Antibody swaps against a Flectobacillus gliding motility-associated protein

The target was a gliding motility-associated C-terminal domain-containing protein from Flectobacillus, and the sequence used may be one domain of it. All structures and outcomes described here are computed predictions, and none comes from a laboratory measurement.

Target sequence: MNTFTPNEDGINDFWDLSDITTSFPNASVKLFNRWGNEVFNTNDYASNPFKGIIDDKEVKSSTYYYVIEIRKDWPTLTGYLTVIK

Starting antibody Fv, with residues numbered sequentially along each chain: VH: EVQLVESGGGVVQPGRSLRLSCAASGFTFSKYVMHWVRQAPGKGLEWVAVILSDGNSKYYADSVKGRFTISRDNSKSTLYLQMNNLRAEDTAVYYCARDLGEQLQPIGPLGGDFAYWGQGTLVTVSS VL: QSVLTQPPSVSAAPGQKVTISCSGSSSNIARSEVSWYQQLPGTAPKLLIYDDDDRPSGIPDRFSGSKSGTSATLGITGLQTGDEADYYCGTYDFSLEARVFGGGTKLTVL

Co-folded model of the target and the binder:
Amino acid sequence: MNTFTPNEDGINDFWDLSDITTSFPNASVKLFNRWGNEVFNTNDYASNPFKGIIDDKEVKSSTYYYVIEIRKDWPTLTGYLTVIK
Amino acid sequence: EVQLVESGGGVVQPGRSLRLSCAASGFTFSKYVMHWVRQAPGKGLEWVAVILSDGNSKYYADSVKGRFTISRDNSKSTLYLQMNNLRAEDTAVYYCARDLGEQLQPIGPLGGDFAYWGQGTLVTVSS
Amino acid sequence: QSVLTQPPSVSAAPGQKVTISCSGSSSNIARSEVSWYQQLPGTAPKLLIYDDDDRPSGIPDRFSGSKSGTSATLGITGLQTGDEADYYCGTYDFSLEARVFGGGTKLTVL
């Protein structure tokens, strides 16, 4: 289960996907809130990482669904992302 | 006005079946995740099952897996709970509950702010 | 036994304040939003607090919620006799893959 702590201390301040984005910079990354509503979407994660901000507001500690599409012909990666504040 | 009305409760012997219904009105039923929550007499609340807005994804408490089936008919704005092989410990008031927020995509079961509840229907499982 | 622990009962005089605790774990409260429910005798539960600290429309601001680590707290100020009820915390537990409620707290106003 992926977890990060967006408190601007320079440690785990964003969801790190460098294992994917180094090789696949255009991977599709989406997050959905607990009700299944899309709250984050990018095809350029390295430039636009998720830092625990939705609609210009810092989120509380919570868990989101992630959906990552690395390539169209590969299985979609899904799971949970937890923000700890 | 949001309304949820449960029906189908009654007294049954162990090993028998019941089907509960929950009639919904006052909102667009097909946009919301729906739950069953039960409460044994004199006891606390126990979540039973959830069905996502499209009716395809269903999740259950361990205590009812394999015996209960949640379903919905979005065209009739009705939620169902089929309860098979009933046991004494299933004795409870069963509540239909609606989540607070709409579900735009049926992706998972993490919702669960029960903003609206029915009045409940009593199921008694007794020899 | 619930994975969320609440005191069985609390009491205070009218006009005073109480807090009701809900103790959980890293598999539930630390990762998921907490909601609180009031259940008056003979009635269905009513949502008091969602998203840890938000009030639905119609819930007065003397009800408040907070969360720290693996614990959540419901606060009630200006107690009224109509506040006598059972109170439940609820959240999602990732280890059980289920929604869970605390065992409930009976509030007596005397």
């Amino acid at each position: 289960m992926n977890t990060f702590t967006p408190n601007e201390d320079g440690i785990n301040d964003f969801w790190d996907l460098s294992d994917i984005t180094t090789s696949f910079p255009n991977a599709s990354v989406k997050l959905f809130n607990r009700w299944g509503n899309e709250v984050f979407n990018t095809n350029d994660y390295a430039s636009n990482p998720f830092k625990g901000i939705i609609d210009d507001k810092e989120v509380k500690s919570s868990t989101y669904y992630y959906v990552i599409e690395i390539r169209k012909d590969w299985p979609t990666l899904t799971g949970y992302l937890t923000v700890i504040k | 006005e949001v309304q949820l009305v449960e029906s189908g409760g009654g007294v049954v012997q162990p090993g028998r079946s019941l089907r509960l219904s929950c009639a919904a009105s006052g909102f667009t039923f097909s946009k919301y995740v729906m739950h069953w929550v039960r409460q044994a007499p004199g006891k606390g609340l126990e979540w039973v099952a959830v069905i996502l807005s499209d009716g395809n994804s269903k999740y259950y408490a361990d205590s009812v897996k394999g015996r209960f089936t949640i379903s919905r008919d979005n065209s009739k704005s009705t939620l169902y709970l089929q309860m098979n092989n009933l046991r004494a410990e299933d004795t409870a008031v069963y509540y239909c509950a609606r989540d607070l927020g709409e579900q735009l995509q049926p992706i998972g079961p993490l919702g669960g702010d029960f903003a609206y509840w029915g009045q409940g229907t009593l199921v008694t499982v007794s020899s | 036994q619930s994975v969320l622990t609440q005191p069985p009962s609390v009491s205070a005089a009218p006009g005073q304040k109480v807090t009701i605790s809900c103790s959980g774990s890293s598999s539930n409260i630390a990762r998921s939003e907490v909601s609180w429910y009031q259940q008056l005798p003979g009635t269905a539960p009513k949502l008091l607090i969602y998203d840890d600290d938000d009030r639905p429309s119609g819930i007065p601001d003397r009800f408040s919620g907070s969360k720290s680590g693996t614990s959540a707290t419901l606060g009630i100020t200006g107690l009224q006799t109509g506040d006598e009820a059972d109170y439940y915390c609820g959240t999602y537990d990732f280890s059980l893959e289920a929604r869970v409620f605390g065992g409930g707290t009976k509030l007596t106003v005397l």

The target's site combined a strand surface, including Thr3, Phe32, Thr63, Tyr65, Tyr80 and Thr82, with loop residues, notably Arg34 to Asn37, Lys60 and Ser61. In the starting model, the heavy chain's CDR-H3 lay across target Phe32, Trp35 and Tyr65, while the light chain's CDR-L1 reached the threonines. Heavy Asp113, light Glu33 and light Asp51 formed salt bridges with target Arg34. Each mutant was built on the best design so far and compared with it.

The first mutant, heavy G108Y + light R31K, ranked lower. Light Arg31 had hydrogen-bonded to target Thr3 and Thr82 and rested against Met1. Lysine kept the backbone bonds to target Thr63 and still touched Thr82, but lost the rest, probably for want of arginine's broad guanidinium group. Heavy Tyr108 only grazed target Tyr80, and the backbone bonds from heavy positions 108 and 110 to target Tyr65 disappeared. Either swap could have been responsible.

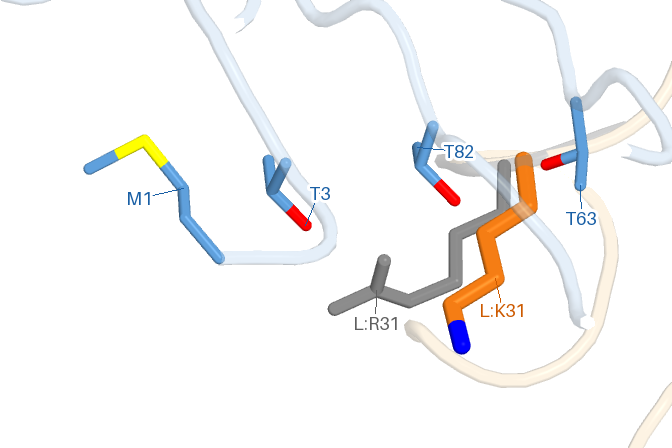
Light R31K near target Met1, Thr3, Thr63 and Thr82, with the old side chain gray, the new one orange and target residues blue. The close-ups each come from a single predicted structure, whose polar contacts are dashed; the text goes by what most predictions agree on, which may be fewer bonds.

Heavy Q105L + heavy G112E + light R31N came out far behind in the prediction. The mutant could not be placed reliably on the target, so its contacts were unknown. Asparagine may have been too short to reproduce the bonds of light Arg31. Heavy Gln105 had lain against target Phe32, and heavy Gly112 had sat at the fringe of Arg34 and Trp35, where a side chain might not fit.

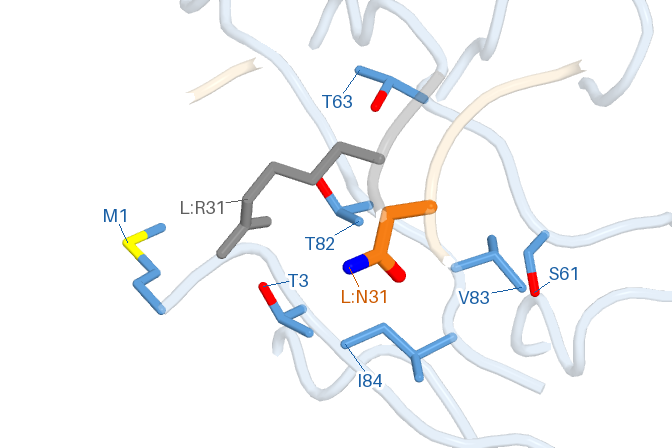
Light R31N among target Met1, Thr3, Thr63, Thr82 and Ile84.

Heavy Q103I + heavy Q105I + light R31L also ranked much lower, with no dependable bound model. Leucine cannot make the side-chain hydrogen bonds that light Arg31 offered the target's threonines. The isoleucines replaced polar residues beside target Trp35 and Phe32, and their branching may also have altered the heavy loop.

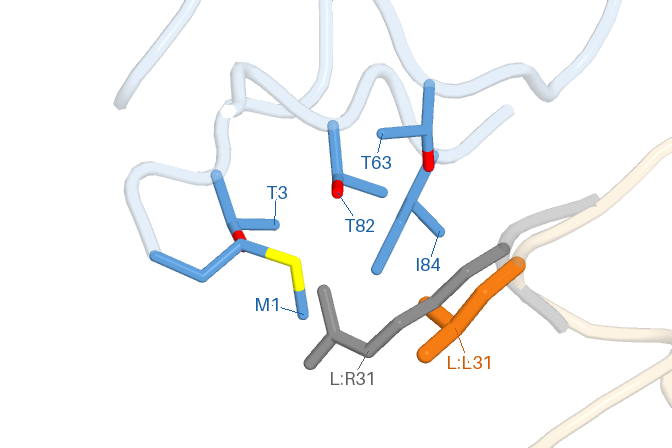
Light R31L with target Met1, Thr3, Thr63, Thr82 and Ile84.

Heavy L104F + heavy L110Q underperformed in silico. Heavy Leu110 had nestled among target Arg34, Thr63, Tyr65 and Tyr80, whereas glutamine retained only Arg34, suggesting that this largely aromatic hollow prefers a nonpolar occupant. Heavy Phe104 gave up leucine's contact with target Asn37 and merely brushed Trp35. Heavy Gly108 also lost its bond to target Tyr65, although light Lys67 gained one to the backbone of target Ser61.

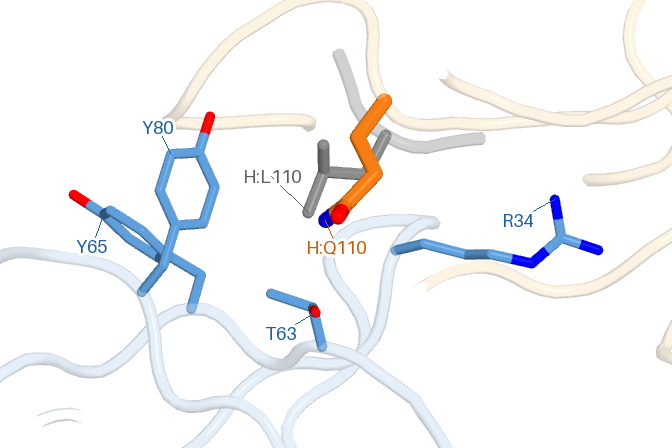
Heavy L110Q beside target Arg34, Thr63, Tyr65 and Tyr80.

The single swap light F94W was predicted to be harmful. Tryptophan kept phenylalanine's contacts with target Thr63 and Tyr80 but lost Met1. Heavy Asp99 and Pro109 gained contacts, while heavy Gly108 and Leu110 lost their hold on target Tyr65. The larger ring seems to have nudged the neighboring heavy loop out of position.

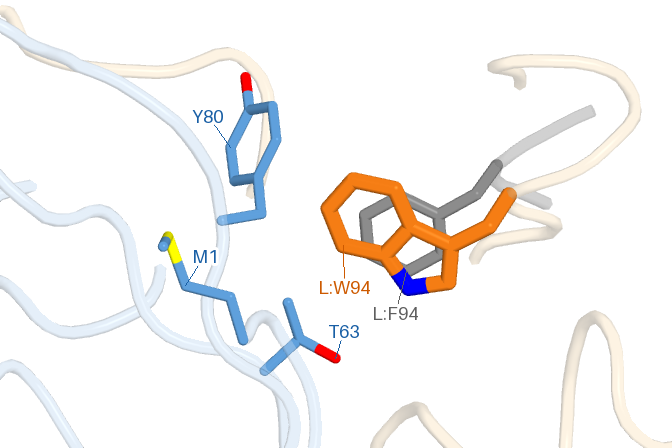
Light F94W next to target Met1, Thr63 and Tyr80.

Heavy I107P + heavy G112V + light E33Y fell far behind in the prediction, and its placement was uncertain. Tyrosine removed the charge of light Glu33, which had paired with target Arg34 and hydrogen-bonded to Ser62. Heavy Ile107 had spanned target Phe32 and Tyr65, and both proline there and valine in place of heavy Gly112 would restrict the loop's backbone.

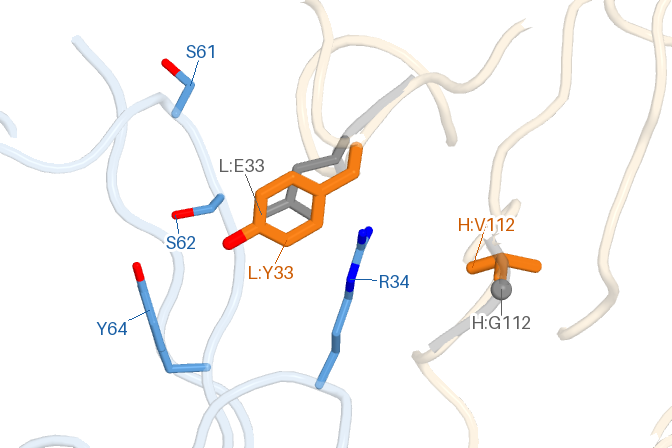
Light E33Y and heavy G112V near target Arg34, Ser61 and Ser62.

Light E33K + light D51E ranked much lower and gave no trustworthy complex. Both original residues had formed salt bridges with target Arg34. Lysine put a positive charge where that arginine had met a negative one, making repulsion a likely cause. Glutamate kept the charge of light Asp51, but its extra length may have been a poor fit.

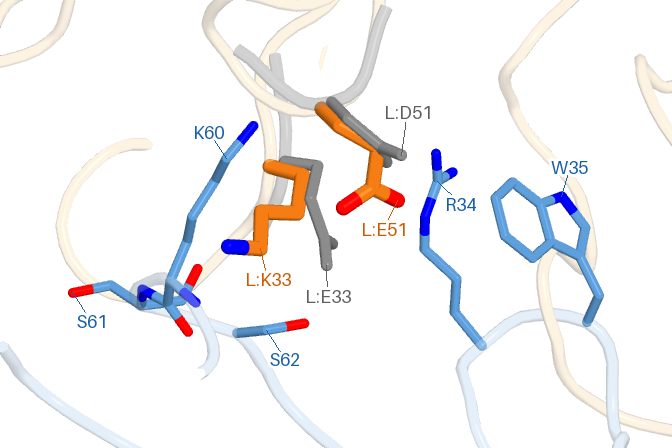
Light E33K and light D51E laid onto the earlier design's pose, with target Arg34, Trp35, Lys60 and Ser62.

Heavy D113L + light D51W was predicted to be very harmful, with no settled binding arrangement. Both aspartates had been partners of target Arg34, and heavy Asp113 had also leaned on target Trp35. Bulky neutral replacements probably left the arginine's charge poorly compensated, particularly with light Arg99 close by.

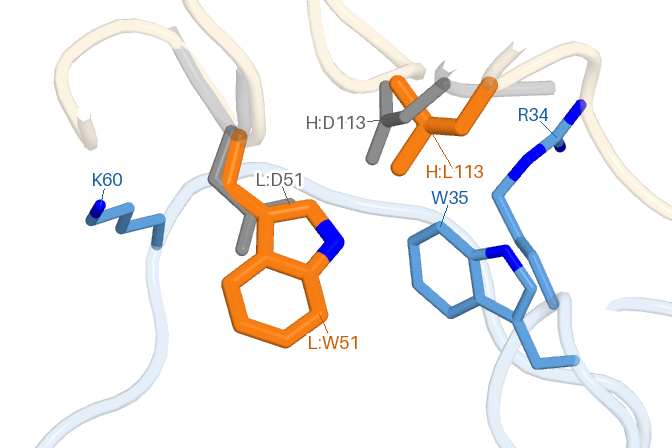
Light D51W and heavy D113L around target Arg34, Trp35 and Lys60.

Heavy Q105E alone was predicted to be harmless, ranking about level with the starting design, which remained the best design so far. Glutamate preserved the contact with target Phe32 and added one with Gly36. The two side chains are nearly the same shape, and the new charge found no salt-bridge partner, which may explain the small effect.

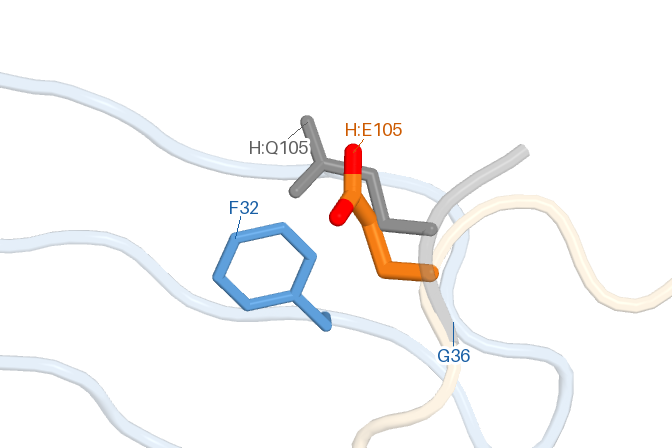
Heavy Q105E beside target Phe32 and Gly36.

Heavy D113E + light E33K + light D52R underperformed badly in silico, leaving the binding geometry unresolved. The swaps lengthened one partner of target Arg34, reversed the charge of another, and placed an arginine near target Lys60. Two new positive charges facing a basic patch offered a plausible explanation.

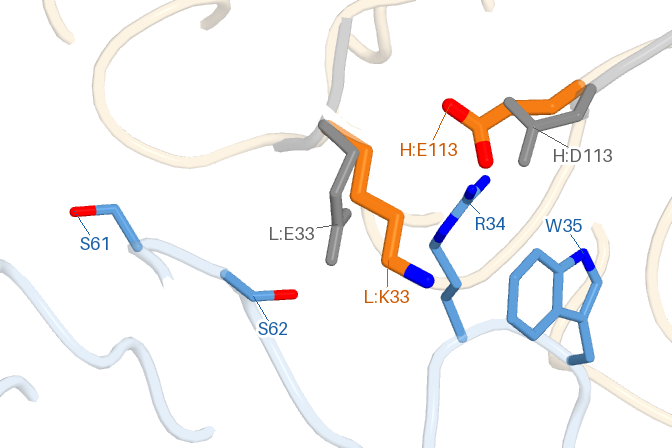
Light E33K and heavy D113E laid onto the earlier design's pose, near target Arg34, Trp35 and Ser62.

With heavy D99M + light R31Y + light D51N, the design ranked far lower and could not be positioned with confidence. Asparagine neutralized light Asp51, a partner of target Arg34, while tyrosine replaced the arginine bonded to target Thr3 and Thr82. Heavy Asp99 had rested against target Trp35. The loss could not be assigned to any one swap.

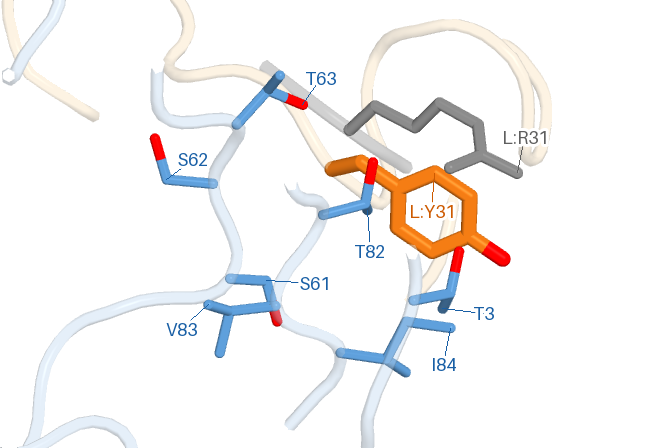
Light R31Y among target Thr3, Ser61, Thr63, Thr82 and Ile84.

Heavy L104V + heavy Q105E + light A30E came out ahead in the prediction and became the best design so far. Heavy Val104 kept the contact with target Asn37 and added a backbone-to-backbone hydrogen bond with Trp35, and heavy Glu105 made a similar bond with target Gly36. The smaller, branched valine may have let the two loops pair more closely. Light Glu30 lay against target Ile84, which alanine had scarcely reached, while heavy Gly111 lost its bond to the backbone of target Arg34. Since heavy Q105E had been neutral alone, the gain presumably needed at least one of the other swaps.

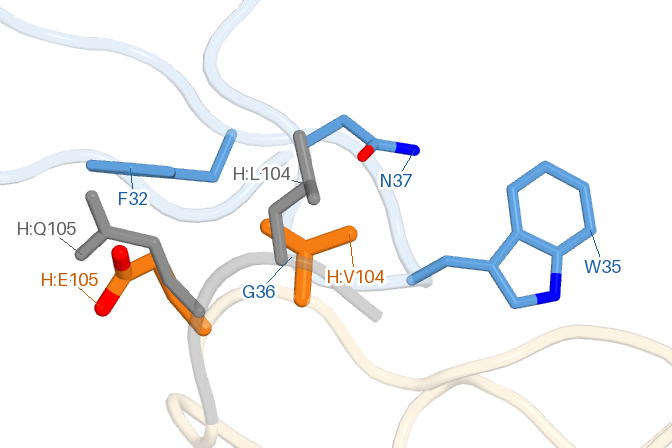
Heavy L104V and heavy Q105E along target Phe32, Trp35, Gly36 and Asn37.

Light S32L was predicted to be helpful and was carried forward as well. Serine had made no lasting contact, whereas leucine settled against target Arg34 and Thr63. The bond between the backbones of heavy Gly111 and target Arg34 returned, and heavy Asp99 and Asp113 regained contact with target Trp35. Leucine probably filled a gap beside the arginine and steadied it without disturbing its salt bridges. As the only swap, it could take the credit.

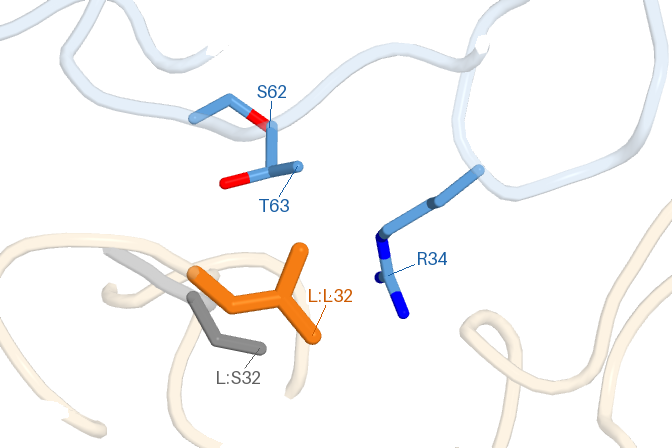
Light S32L against target Arg34, Ser62 and Thr63.

Heavy P109A + light D53E + light F94W ranked far below that design, with no credible placement on the target. Light F94W had already been unfavorable alone beside target Thr63 and Tyr80. Heavy Pro109 and light Asp53 were by then only marginal contacts, so the interface did not explain the size of the drop, though losing proline may have loosened the heavy loop.

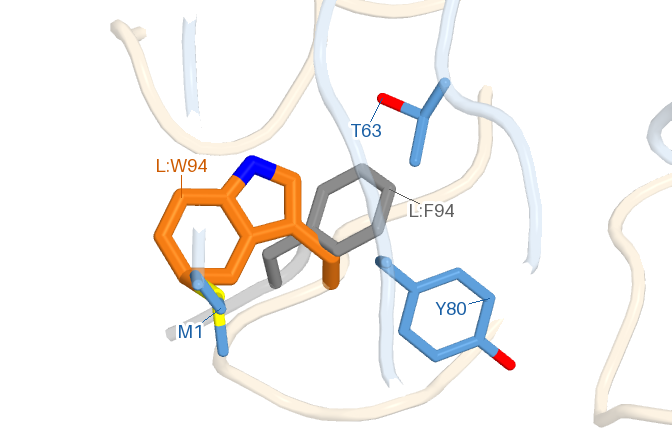
Light F94W with target Met1, Thr63 and Tyr80.

Heavy G101Y + heavy I107L outperformed the best design so far in silico and replaced it. Glycine had hardly reached target Trp35, but tyrosine laid a broad aromatic side chain against it. Heavy Leu107 kept isoleucine's contacts with target Phe32 and Tyr65. Heavy Val104 gained contact with target Gly36, and heavy Gly111 again lost its bond to the backbone of target Arg34. Covering the tryptophan was an attractive explanation, but neither swap was tried alone.

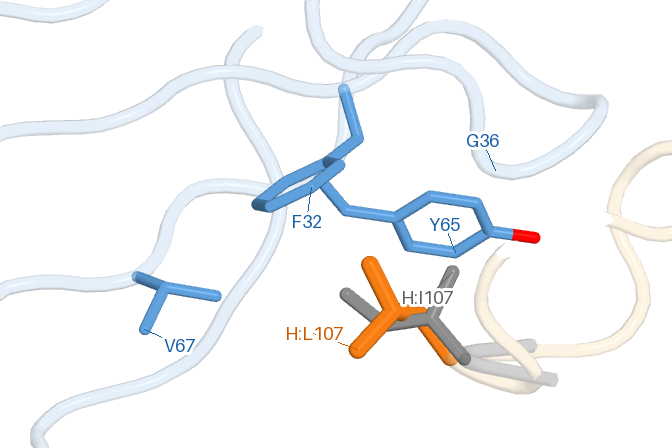
Heavy I107L near target Phe32, Gly36, Tyr65 and Val67.

Heavy Y101M + heavy L107P + heavy L110I came out behind in the prediction. Methionine still touched target Trp35, and isoleucine kept leucine's neighbors but not its backbone bond to target Arg34. Proline retained target Tyr65 and lost Phe32. Heavy Val104 and Glu105 also lost links to target Gly36, and heavy Asp99 left target Trp35, although heavy Gly111 recovered its backbone pairing. The pattern suggested a shifted loop, perhaps because of the rigid proline.

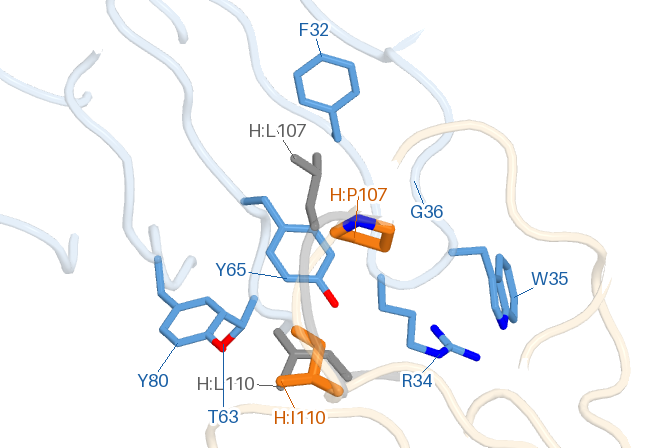
Heavy L110I and heavy L107P with target Phe32, Arg34, Thr63, Tyr65 and Tyr80.

Heavy E102T + heavy G111E was predicted to be very harmful and yielded no reliable complex. Heavy Glu102 had only skimmed target Trp35, while heavy Gly111 had hydrogen-bonded to target Arg34 through its backbone. An acid near arginine might look attractive, but this position may have lacked room for a side chain.

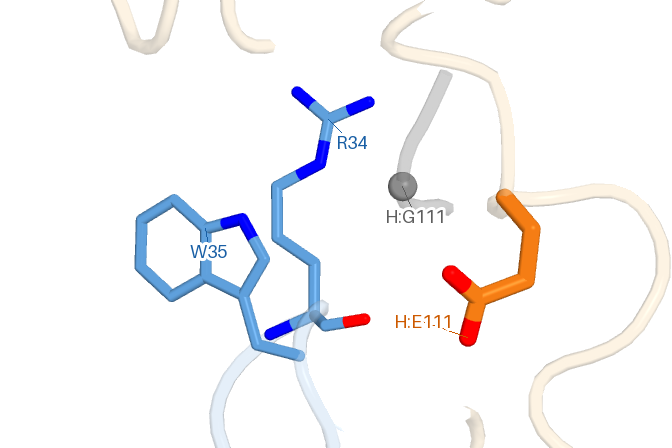
Heavy G111E beside target Arg34 and Trp35.

The best design overall carried heavy G101Y + L104V + Q105E + I107L and light A30E + S32L. It ranked far higher than the start, and its interface was predicted with confidence.

Final sequence: VH: EVQLVESGGGVVQPGRSLRLSCAASGFTFSKYVMHWVRQAPGKGLEWVAVILSDGNSKYYADSVKGRFTISRDNSKSTLYLQMNNLRAEDTAVYYCARDLYEQVEPLGPLGGDFAYWGQGTLVTVSS VL: QSVLTQPPSVSAAPGQKVTISCSGSSSNIERLEVSWYQQLPGTAPKLLIYDDDDRPSGIPDRFSGSKSGTSATLGITGLQTGDEADYYCGTYDFSLEARVFGGGTKLTVL

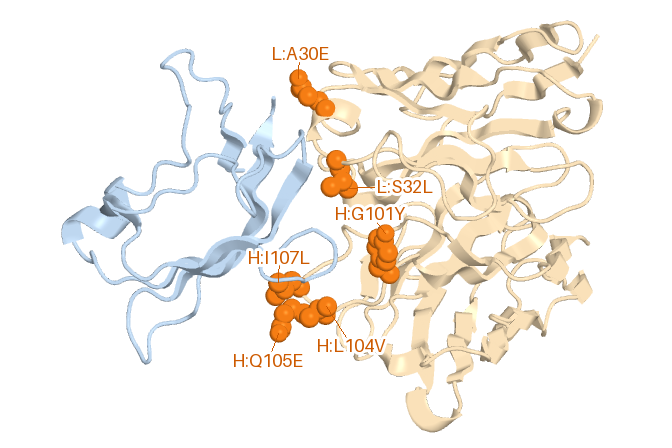
The whole final complex, with the target pale blue, the binder pale orange and the side chains that differ from the start as orange spheres.

The predictions favored a binder that surrounded target Arg34 with acids, namely heavy Asp113, light Glu33 and light Asp51, and flanked it with a nonpolar leucine at light 32. Light Asp52 supplied a further acid for target Lys60. They favored arginine at light 31 for target Thr3 and Thr82, phenylalanine at light 94, and aliphatic side chains at heavy 107 and 110 against target Phe32, Tyr65 and Tyr80. Along target Trp35 to Asn37, the preferred combination was tyrosine at heavy 101 with backbone pairing from heavy Val104 and Glu105.

The predictions argued against removing or reversing the acids around target Arg34, replacing light Arg31, enlarging light Phe94, putting proline at heavy 107, or adding side chains at heavy Gly108, Gly111 and Gly112. Of these, only light F94W was tried alone, so the other cautions rest on combined swaps. The modelled gains came from adding contacts around the existing polar network while leaving its key side chains in place.